Substitutions in a minibinder against a DUF1273 family protein

The target is a DUF1273 family protein from Eubacteriales.

Target sequence: MRRNACCFTGHRAVAPADRAPLQTALLREVQALYARGVTAFYAGGARGFDTLAAEAVLRARETLPVALHLLLPCRDQCRSWPPGDRLRYAEILRRADSVRYIEAAYTADCMRRRNDALVAAAGYCVCYLQHDRGGTAYTVRRARAAGLEIIHLMTADPVQTALPGAE

Starting binder sequence: MSKKVKELALQGLKIMGKNKDDEDSMQLAIHKFADDYVQKQLSDEEYEVFSNFMDYLLDHADEIKEQGFTDETFDKLLESFLKSEQ

Folding the sequences together gives this model.
């Protein structure tokens, strides 16, 4: 577990209404984590949340000594993506501080292995999790079991939304 | 969403069903379907909608496993997706 490092995990489908608030929350969270000693940020390179997270780190890097590290499932994951997403991906790859590929080609388990590598690289996990099921939920459970501090964006923990001192 | 995009996305849902036991296999199958078959049939705008909706379906794969990989589940999730796009 690395206390100077943070990874990201979240859904590929991000509703339009959530995109701008997530961009703001991500930038703020990168800045807050920097203040706590985090300088290495690891993103998985997927569409959706991963793209927003990578872009937030690159924005923060304009004023803070933080680094974007990409842990990618394979060299050609974007092959099936719409042109606009491929262009965003290419720019992120060009600007990243490091790029590591888990597999040479898209395989049945490359995403899982990439997600395990993200958890292994970090001491914090910033996530966008809308349901307690699926691959993002699995990755968050793995991160929690490995002792990472989990930071939820846009989906308040129901316990956290209660005002504990209201009585 | 055009009729052609809906028809291709429904085929995508059925492909997910054939790979329901392993989410990574499901993602691989959809990647190949999109790259090998769908992309060349759609305009860029249509393909973006297809891709966004397929990602939505993949993000809800556990719900789909519970409800079944059926036309009825497809219609329910399509309605939810379209509302989220508003």

All structures and effects on binding described here are computed, and none has been tested by experiment.

1. The first round changes binder tyrosine 56 to glutamate, at a helix 3 position that rests against target Ala13. Introduced into the binder, the substitution leaves predicted affinity about the same, and the starting design is retained. Glu56 still touches Ala13, and elsewhere binder Asp24 gains a salt bridge to target Arg112. The contact with Ala13 apparently does not require an aromatic ring.

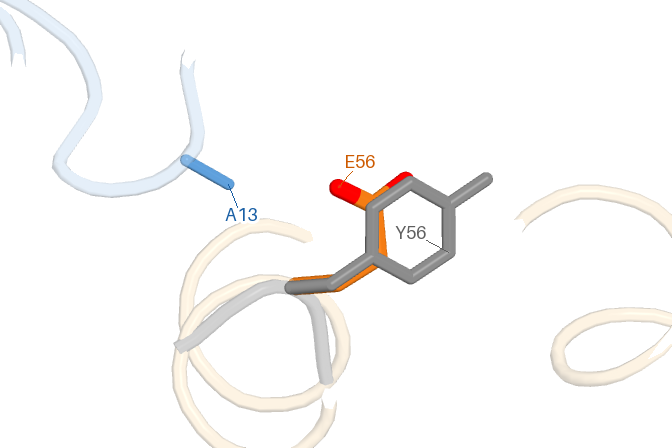
Binder tyrosine 56 to glutamate, with the old side chain in gray, the new one in orange and target Ala13 in blue. Here and below, any dashes link polar atoms that lie close in one sampled model; the discussion ignores those that don't recur across predictions.

2. Binder aspartate 59, in helix 3, is changed to tyrosine. The aspartate lies against target His11, hydrogen-bonds to the backbone of target Arg12 and Ala13, and forms a salt bridge with Arg12. Judged against the best design so far, the substitution greatly diminishes predicted binding and is dropped. The variant cannot be placed reliably on the target. A bulky, neutral ring probably cannot reproduce the way a small carboxylate engages both the backbone and the charge of this loop.

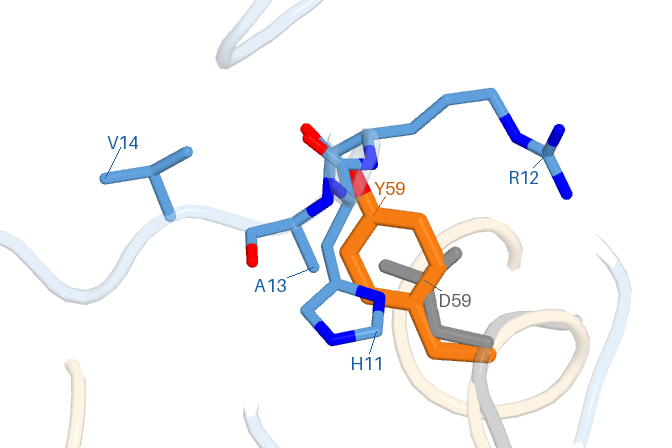
Binder aspartate 59 to tyrosine, overlaid on the earlier pose, with target His11, Arg12, Ala13 and Val14.

3. This round changes binder aspartate 59 to phenylalanine, replacing the same contacts with target His11, Arg12 and Ala13. By the model's reckoning, the variant is a far weaker binder than the best design so far, and it is set aside. Its bound arrangement is uncertain. Phenylalanine offers neither charge nor side-chain hydrogen bonds, and extra nonpolar surface seems a poor exchange for them.

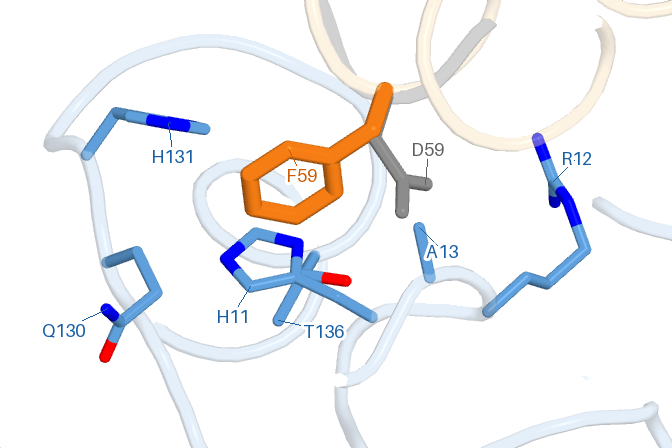
Binder aspartate 59 to phenylalanine, overlaid on the earlier pose, with target His11, Arg12, Ala13, Gln130, His131 and Thr136.

4. Binder aspartate 24, which touches target Ala108 from helix 2, is changed to lysine. With this substitution, predicted binding suffers severely, and the aspartate stays. No dependable model of the complex emerges. Position 24 lies near target Arg112, so repulsion between two positive side chains is a plausible cause.

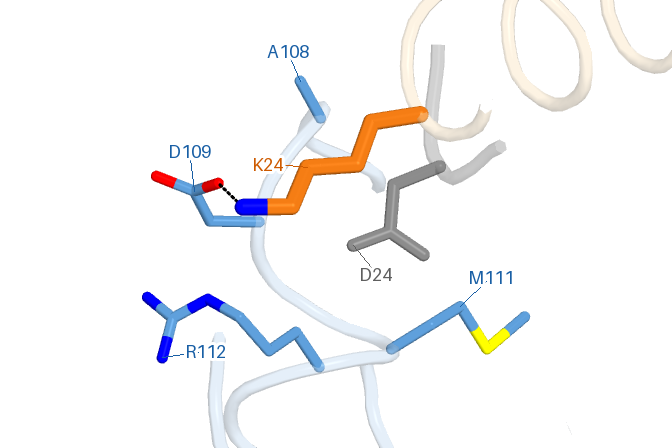
Binder aspartate 24 to lysine, with target Ala108, Asp109, Met111 and Arg112.

5. In helix 3, binder serine 51 is changed to aspartate. The serine sits against target Pro82 and shares a backbone hydrogen bond with target Arg47. Once introduced, the aspartate gives a much lower predicted affinity and is not kept. The model finds no convincing binding mode. The space beside Pro82 may be too confined for a larger, charged group that is costly to strip of water.

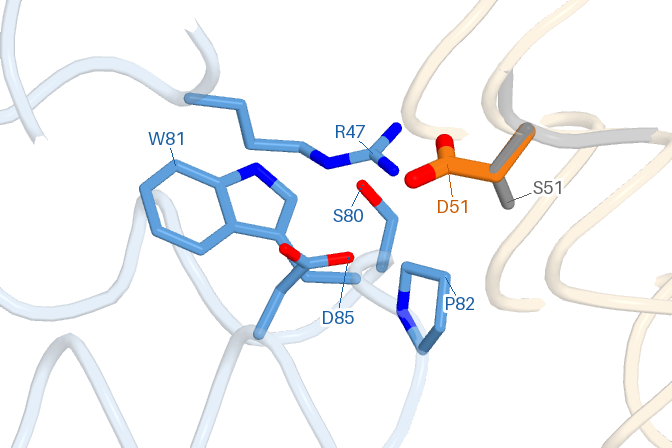
Binder serine 51 to aspartate, overlaid on the earlier pose, with target Arg47, Ser80, Trp81, Pro82 and Asp85.

6. Binder leucine 28, in helix 2, is changed to tyrosine. The leucine nestles against the target loop residues Tyr106, Thr107 and Ala108. Compared with the best design so far, the substitution confers diminished binding in the model, so leucine remains. Tyr28 touches the same residues, and the contacts alone do not explain the loss. A compact aliphatic side chain may simply fit this surface better.

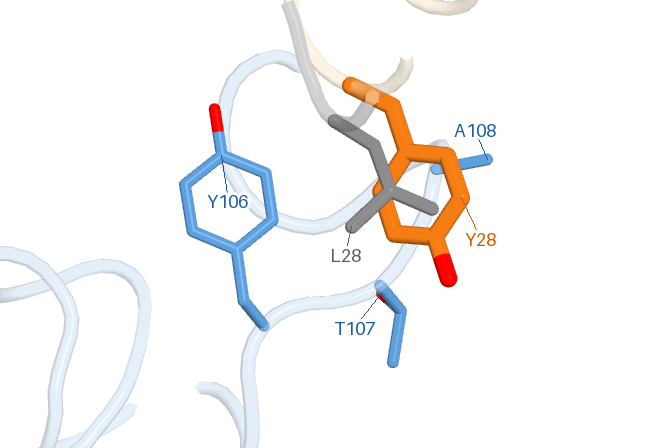
Binder leucine 28 to tyrosine, with target Tyr106, Thr107 and Ala108.

7. This round changes binder tyrosine 47 to arginine. From helix 3, the tyrosine lies against target Ser80 and Pro82 and hydrogen-bonds to the Ser80 backbone. The model rates the variant a weaker binder than the best design so far, and it is discarded. Arg47 of the binder keeps the hydrogen bond but loses the packing and comes close to target Arg86. Binder His31 and Asp35 also lose their contacts with Ser80. Looser packing and charge repulsion probably both contribute.

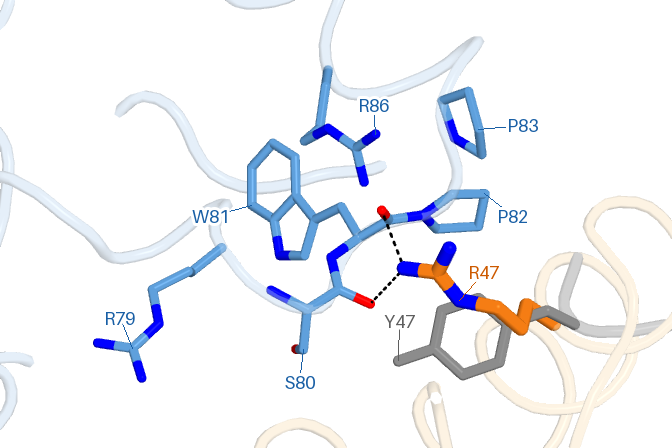
Binder tyrosine 47 to arginine, with target Arg79, Ser80, Trp81, Pro82, Pro83 and Arg86.

8. Binder asparagine 52, which hydrogen-bonds to target Arg47 from helix 3, is changed to aspartate. Here predicted binding suffers greatly, and asparagine is retained. The variant has no trustworthy placement on the target. An acid beside an arginine would ordinarily look favorable, so the known contact does not account for the result. The neutral amide may matter because binder Glu48 and Asp55 already put negative charge on the neighboring helical turns.

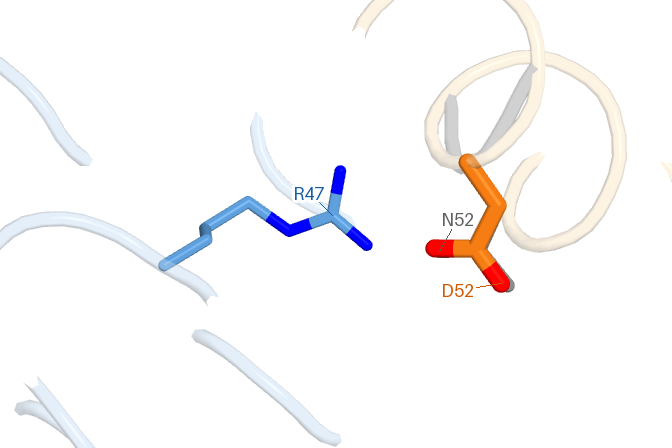
Binder asparagine 52 to aspartate, overlaid on the earlier pose, with target Arg47.

9. Binder aspartate 59, the partner of target His11, Arg12 and Ala13, is changed to leucine. Placed in the binder, leucine severely compromises predicted affinity and is rejected. The bound geometry is again unresolved. Leucine is much closer to aspartate in shape than the aromatic residues are, which points to loss of the carboxylate as the cause common to all three substitutions.

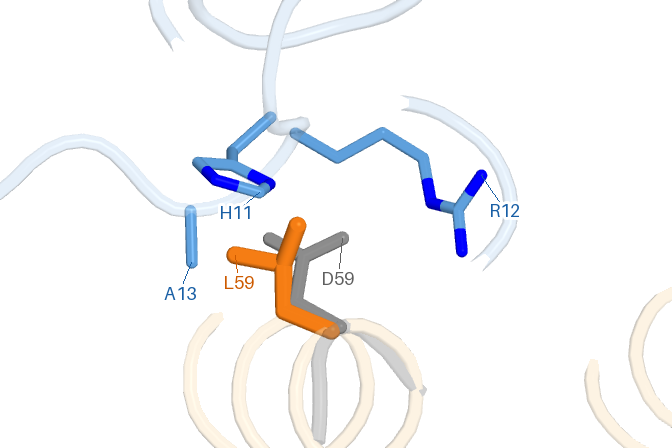
Binder aspartate 59 to leucine, overlaid on the earlier pose, with target His11, Arg12 and Ala13.

10. Binder aspartate 55, in helix 3, is changed to glutamate. The aspartate leans on target Arg12 and forms a salt bridge with target Arg47. Judged against the best design so far, the substitution reduces predicted binding and is not adopted. Glu55 forms salt bridges with both arginines, but binder Ser51 loses its backbone hydrogen bond with target Arg47, and binder His31 no longer packs against target Ser80. The longer side chain may shift the binder enough to outweigh the added ion pair.

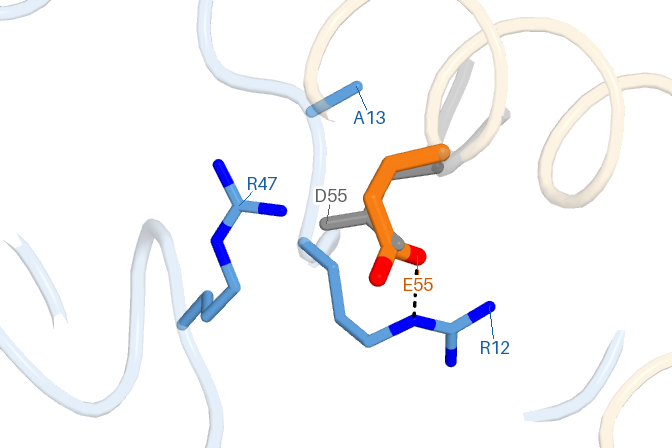
Binder aspartate 55 to glutamate, with target Arg12, Ala13 and Arg47.

11. In helix 4, binder serine 84 is changed to phenylalanine. The serine only grazes target Ala15 and Pro16. By the model's reckoning, the variant is a far stronger binder, and it becomes the best design so far. Phe84 lies along target Ala13, Val14 and Ala15. The ring probably buries a nonpolar stretch of loop that serine is too small to cover, adjoining the segment held by binder Asp59.

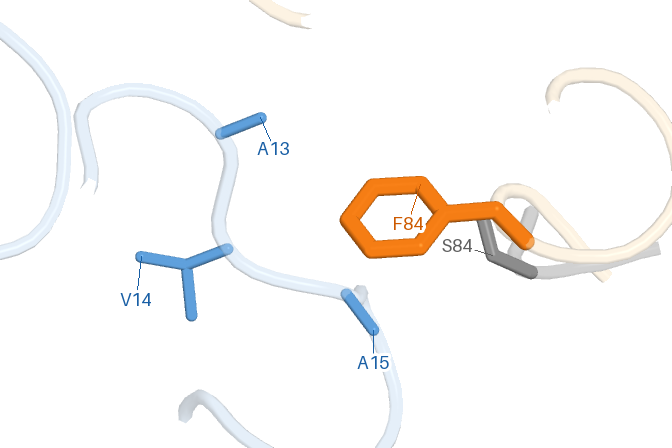
Binder serine 84 to phenylalanine, with target Ala13, Val14 and Ala15.

12. In the design carrying Phe84, binder histidine 31 is changed to valine. This helix 2 histidine hydrogen-bonds to target Ser80 and contacts both Ser80 and target Tyr106. With valine in its place, predicted binding suffers, so histidine stays. Val31 touches target Arg79 instead. Binder Asp35 loses contact with Ser80 and binder Gln39 loses its hydrogen bond to target Arg86, although binder Asp59 gains packing against target Arg12. Valine cannot supply the hydrogen bond and is probably too short to span the two target loops.

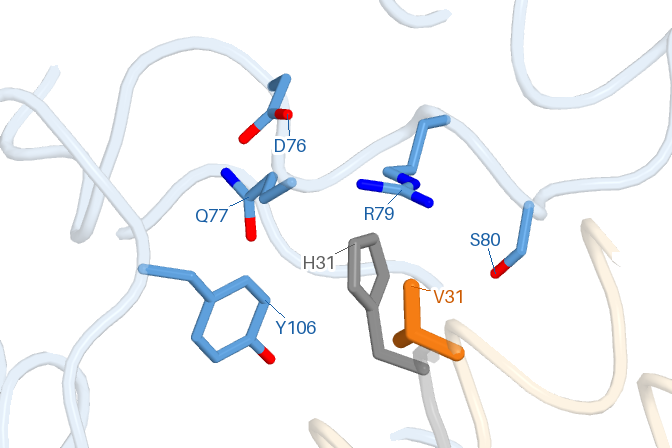
Binder histidine 31 to valine, with target Asp76, Gln77, Arg79, Ser80 and Tyr106.

13. This round changes binder aspartate 24 to glutamine. In the best design so far, the aspartate forms a salt bridge with target Arg112. Introduced into the binder, glutamine roughly conserves predicted affinity and is not carried forward. Gln24 rests against target Ala108, Met111 and Arg112. Either this packing offsets the lost salt bridge, or the bridge contributes little.

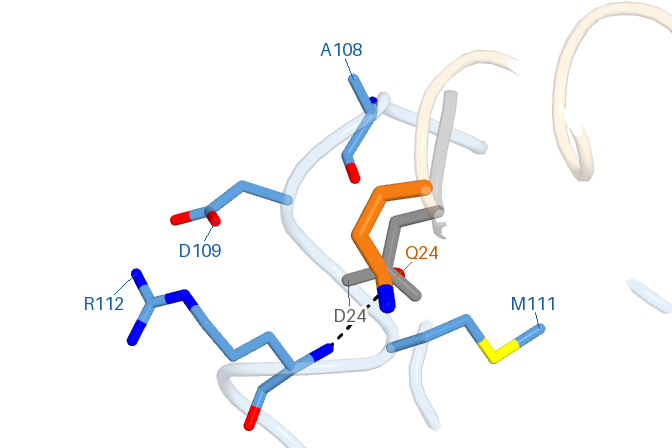
Binder aspartate 24 to glutamine, with target Ala108, Asp109, Met111 and Arg112.

14. Binder aspartate 24 is next changed to alanine, which also removes the ion pair with target Arg112. Relative to the best design so far, the substitution confers essentially no change in predicted binding, and aspartate is kept. Ala24 touches only target Ala108. The acid thus appears dispensable, suggesting that lysine, although tried before Phe84 was present, is penalized for its positive charge or its length.

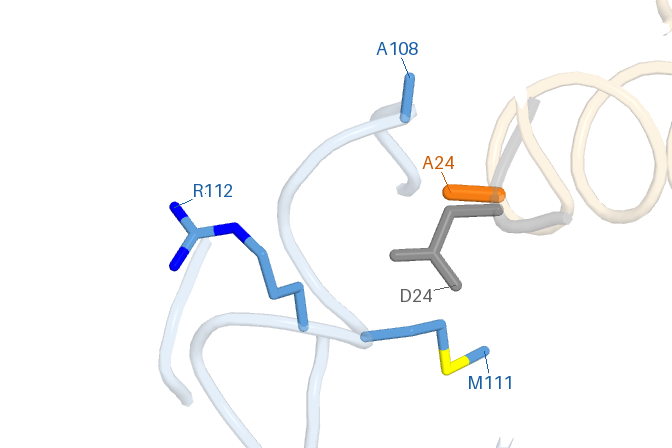
Binder aspartate 24 to alanine, with target Ala108, Met111 and Arg112.

15. Binder aspartate 22, a loop residue in marginal contact with target Arg112, is changed to tyrosine. In the model, the variant binds about as well as the best design so far, which it does not replace. Tyr22 meets target Ala108 and hydrogen-bonds to target Asp109 and Arg112. Binder Asp24 and Asp59 gain packing against target Ala108 and Arg12, respectively, while binder Gln39 loses its hydrogen bond to target Arg86. The new bonds may add little because they compete with water at the edge of the interface.

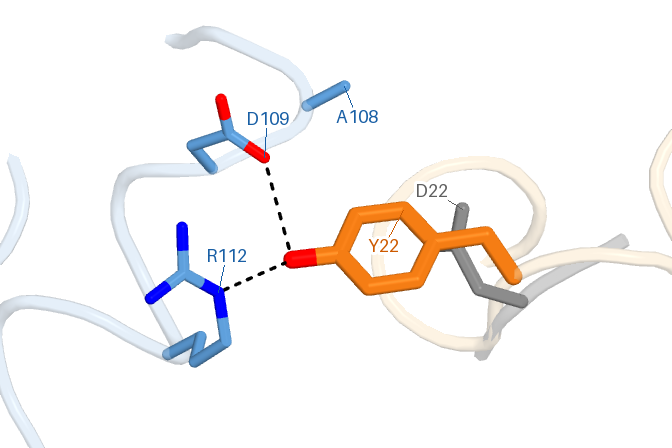
Binder aspartate 22 to tyrosine, with target Ala108, Asp109 and Arg112.

16. In helix 2, binder aspartate 35 is changed to isoleucine. The aspartate contacts target Arg79 and Ser80 and forms a salt bridge with Arg79. With this substitution, predicted binding improves, and Ile35 joins Phe84 in the best design so far. Isoleucine touches the same residues without the salt bridge, and binder Gln39 moves its hydrogen bond from target Arg86 to the Arg79 backbone. Nonpolar packing against the aliphatic part of the arginine may be worth more here than pairing with its charge.

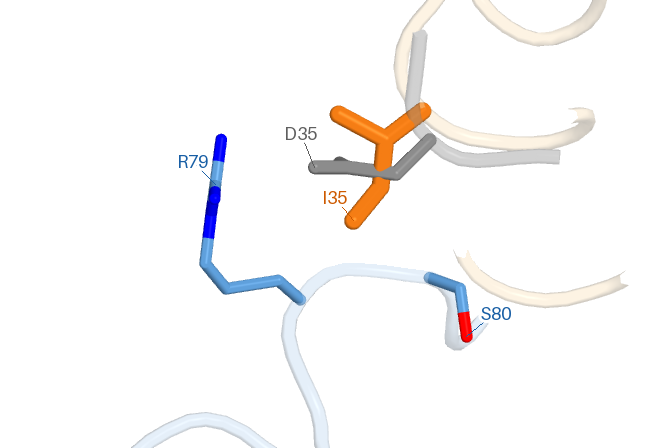
Binder aspartate 35 to isoleucine, with target Arg79 and Ser80.

17. Binder leucine 58, which lies against target Arg12 from helix 3, is changed to valine. Introduced into the binder, valine leaves predicted affinity about level, and leucine is retained. The shorter Val58 scarcely reaches Arg12, while binder Glu85 gains a contact with target Pro16. The leucine contact seems to be minor or readily compensated.

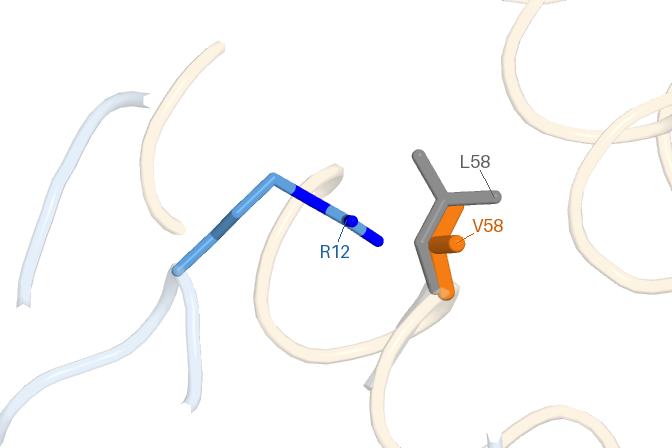
Binder leucine 58 to valine, with target Arg12.

The best design overall carries two substitutions, serine 84 to phenylalanine and aspartate 35 to isoleucine. It is predicted to bind far better than the starting design, and its interface is modeled with confidence.

Final binder sequence: MSKKVKELALQGLKIMGKNKDDEDSMQLAIHKFAIDYVQKQLSDEEYEVFSNFMDYLLDHADEIKEQGFTDETFDKLLESFLKFEQ

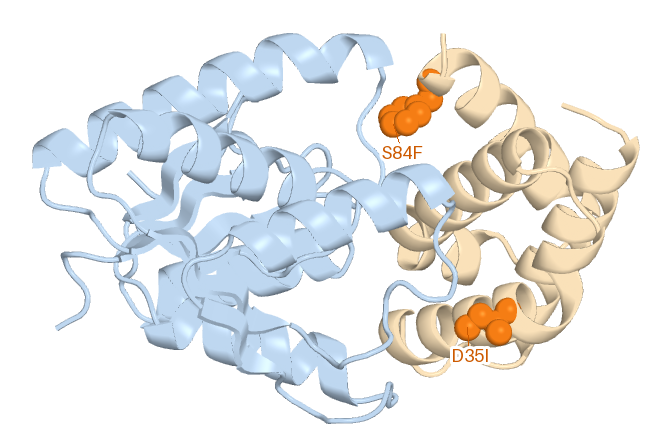
The whole final complex, with the target in pale blue, the binder in pale orange and the substituted side chains, Ile35 and Phe84, as orange spheres.

The predictions favor a binder with a closely fitted polar center and nonpolar packing on either side. In binder helix 3, they favor aspartate at 59 for target Arg12 and the adjacent backbone, and a small serine at 51, a neutral asparagine at 52 and a short acid at 55 around target Arg47. On one side, they favor a large hydrophobic residue, phenylalanine, at binder position 84 to cover target Ala13 to Ala15. On the other, they favor binder Ile35, Tyr47 and His31 against the target loop around Ser80, and binder Leu28 against target Tyr106 to Ala108.

Binder positions 22, 24, 56 and 58 tolerate some change without predicted gain. The models argue against replacing binder Asp59 with a hydrophobic or aromatic residue, adding acids at 51 or 52, lengthening the acid at 55, or placing tyrosine at 28 or valine at 31. They also disfavor positive side chains at binder positions 24 and 47, which lie near target Arg112 and Arg86. Although the site is rich in arginine, the predictions favor acids only where they fit, and an extra salt bridge or hydrogen bond is not in itself a gain.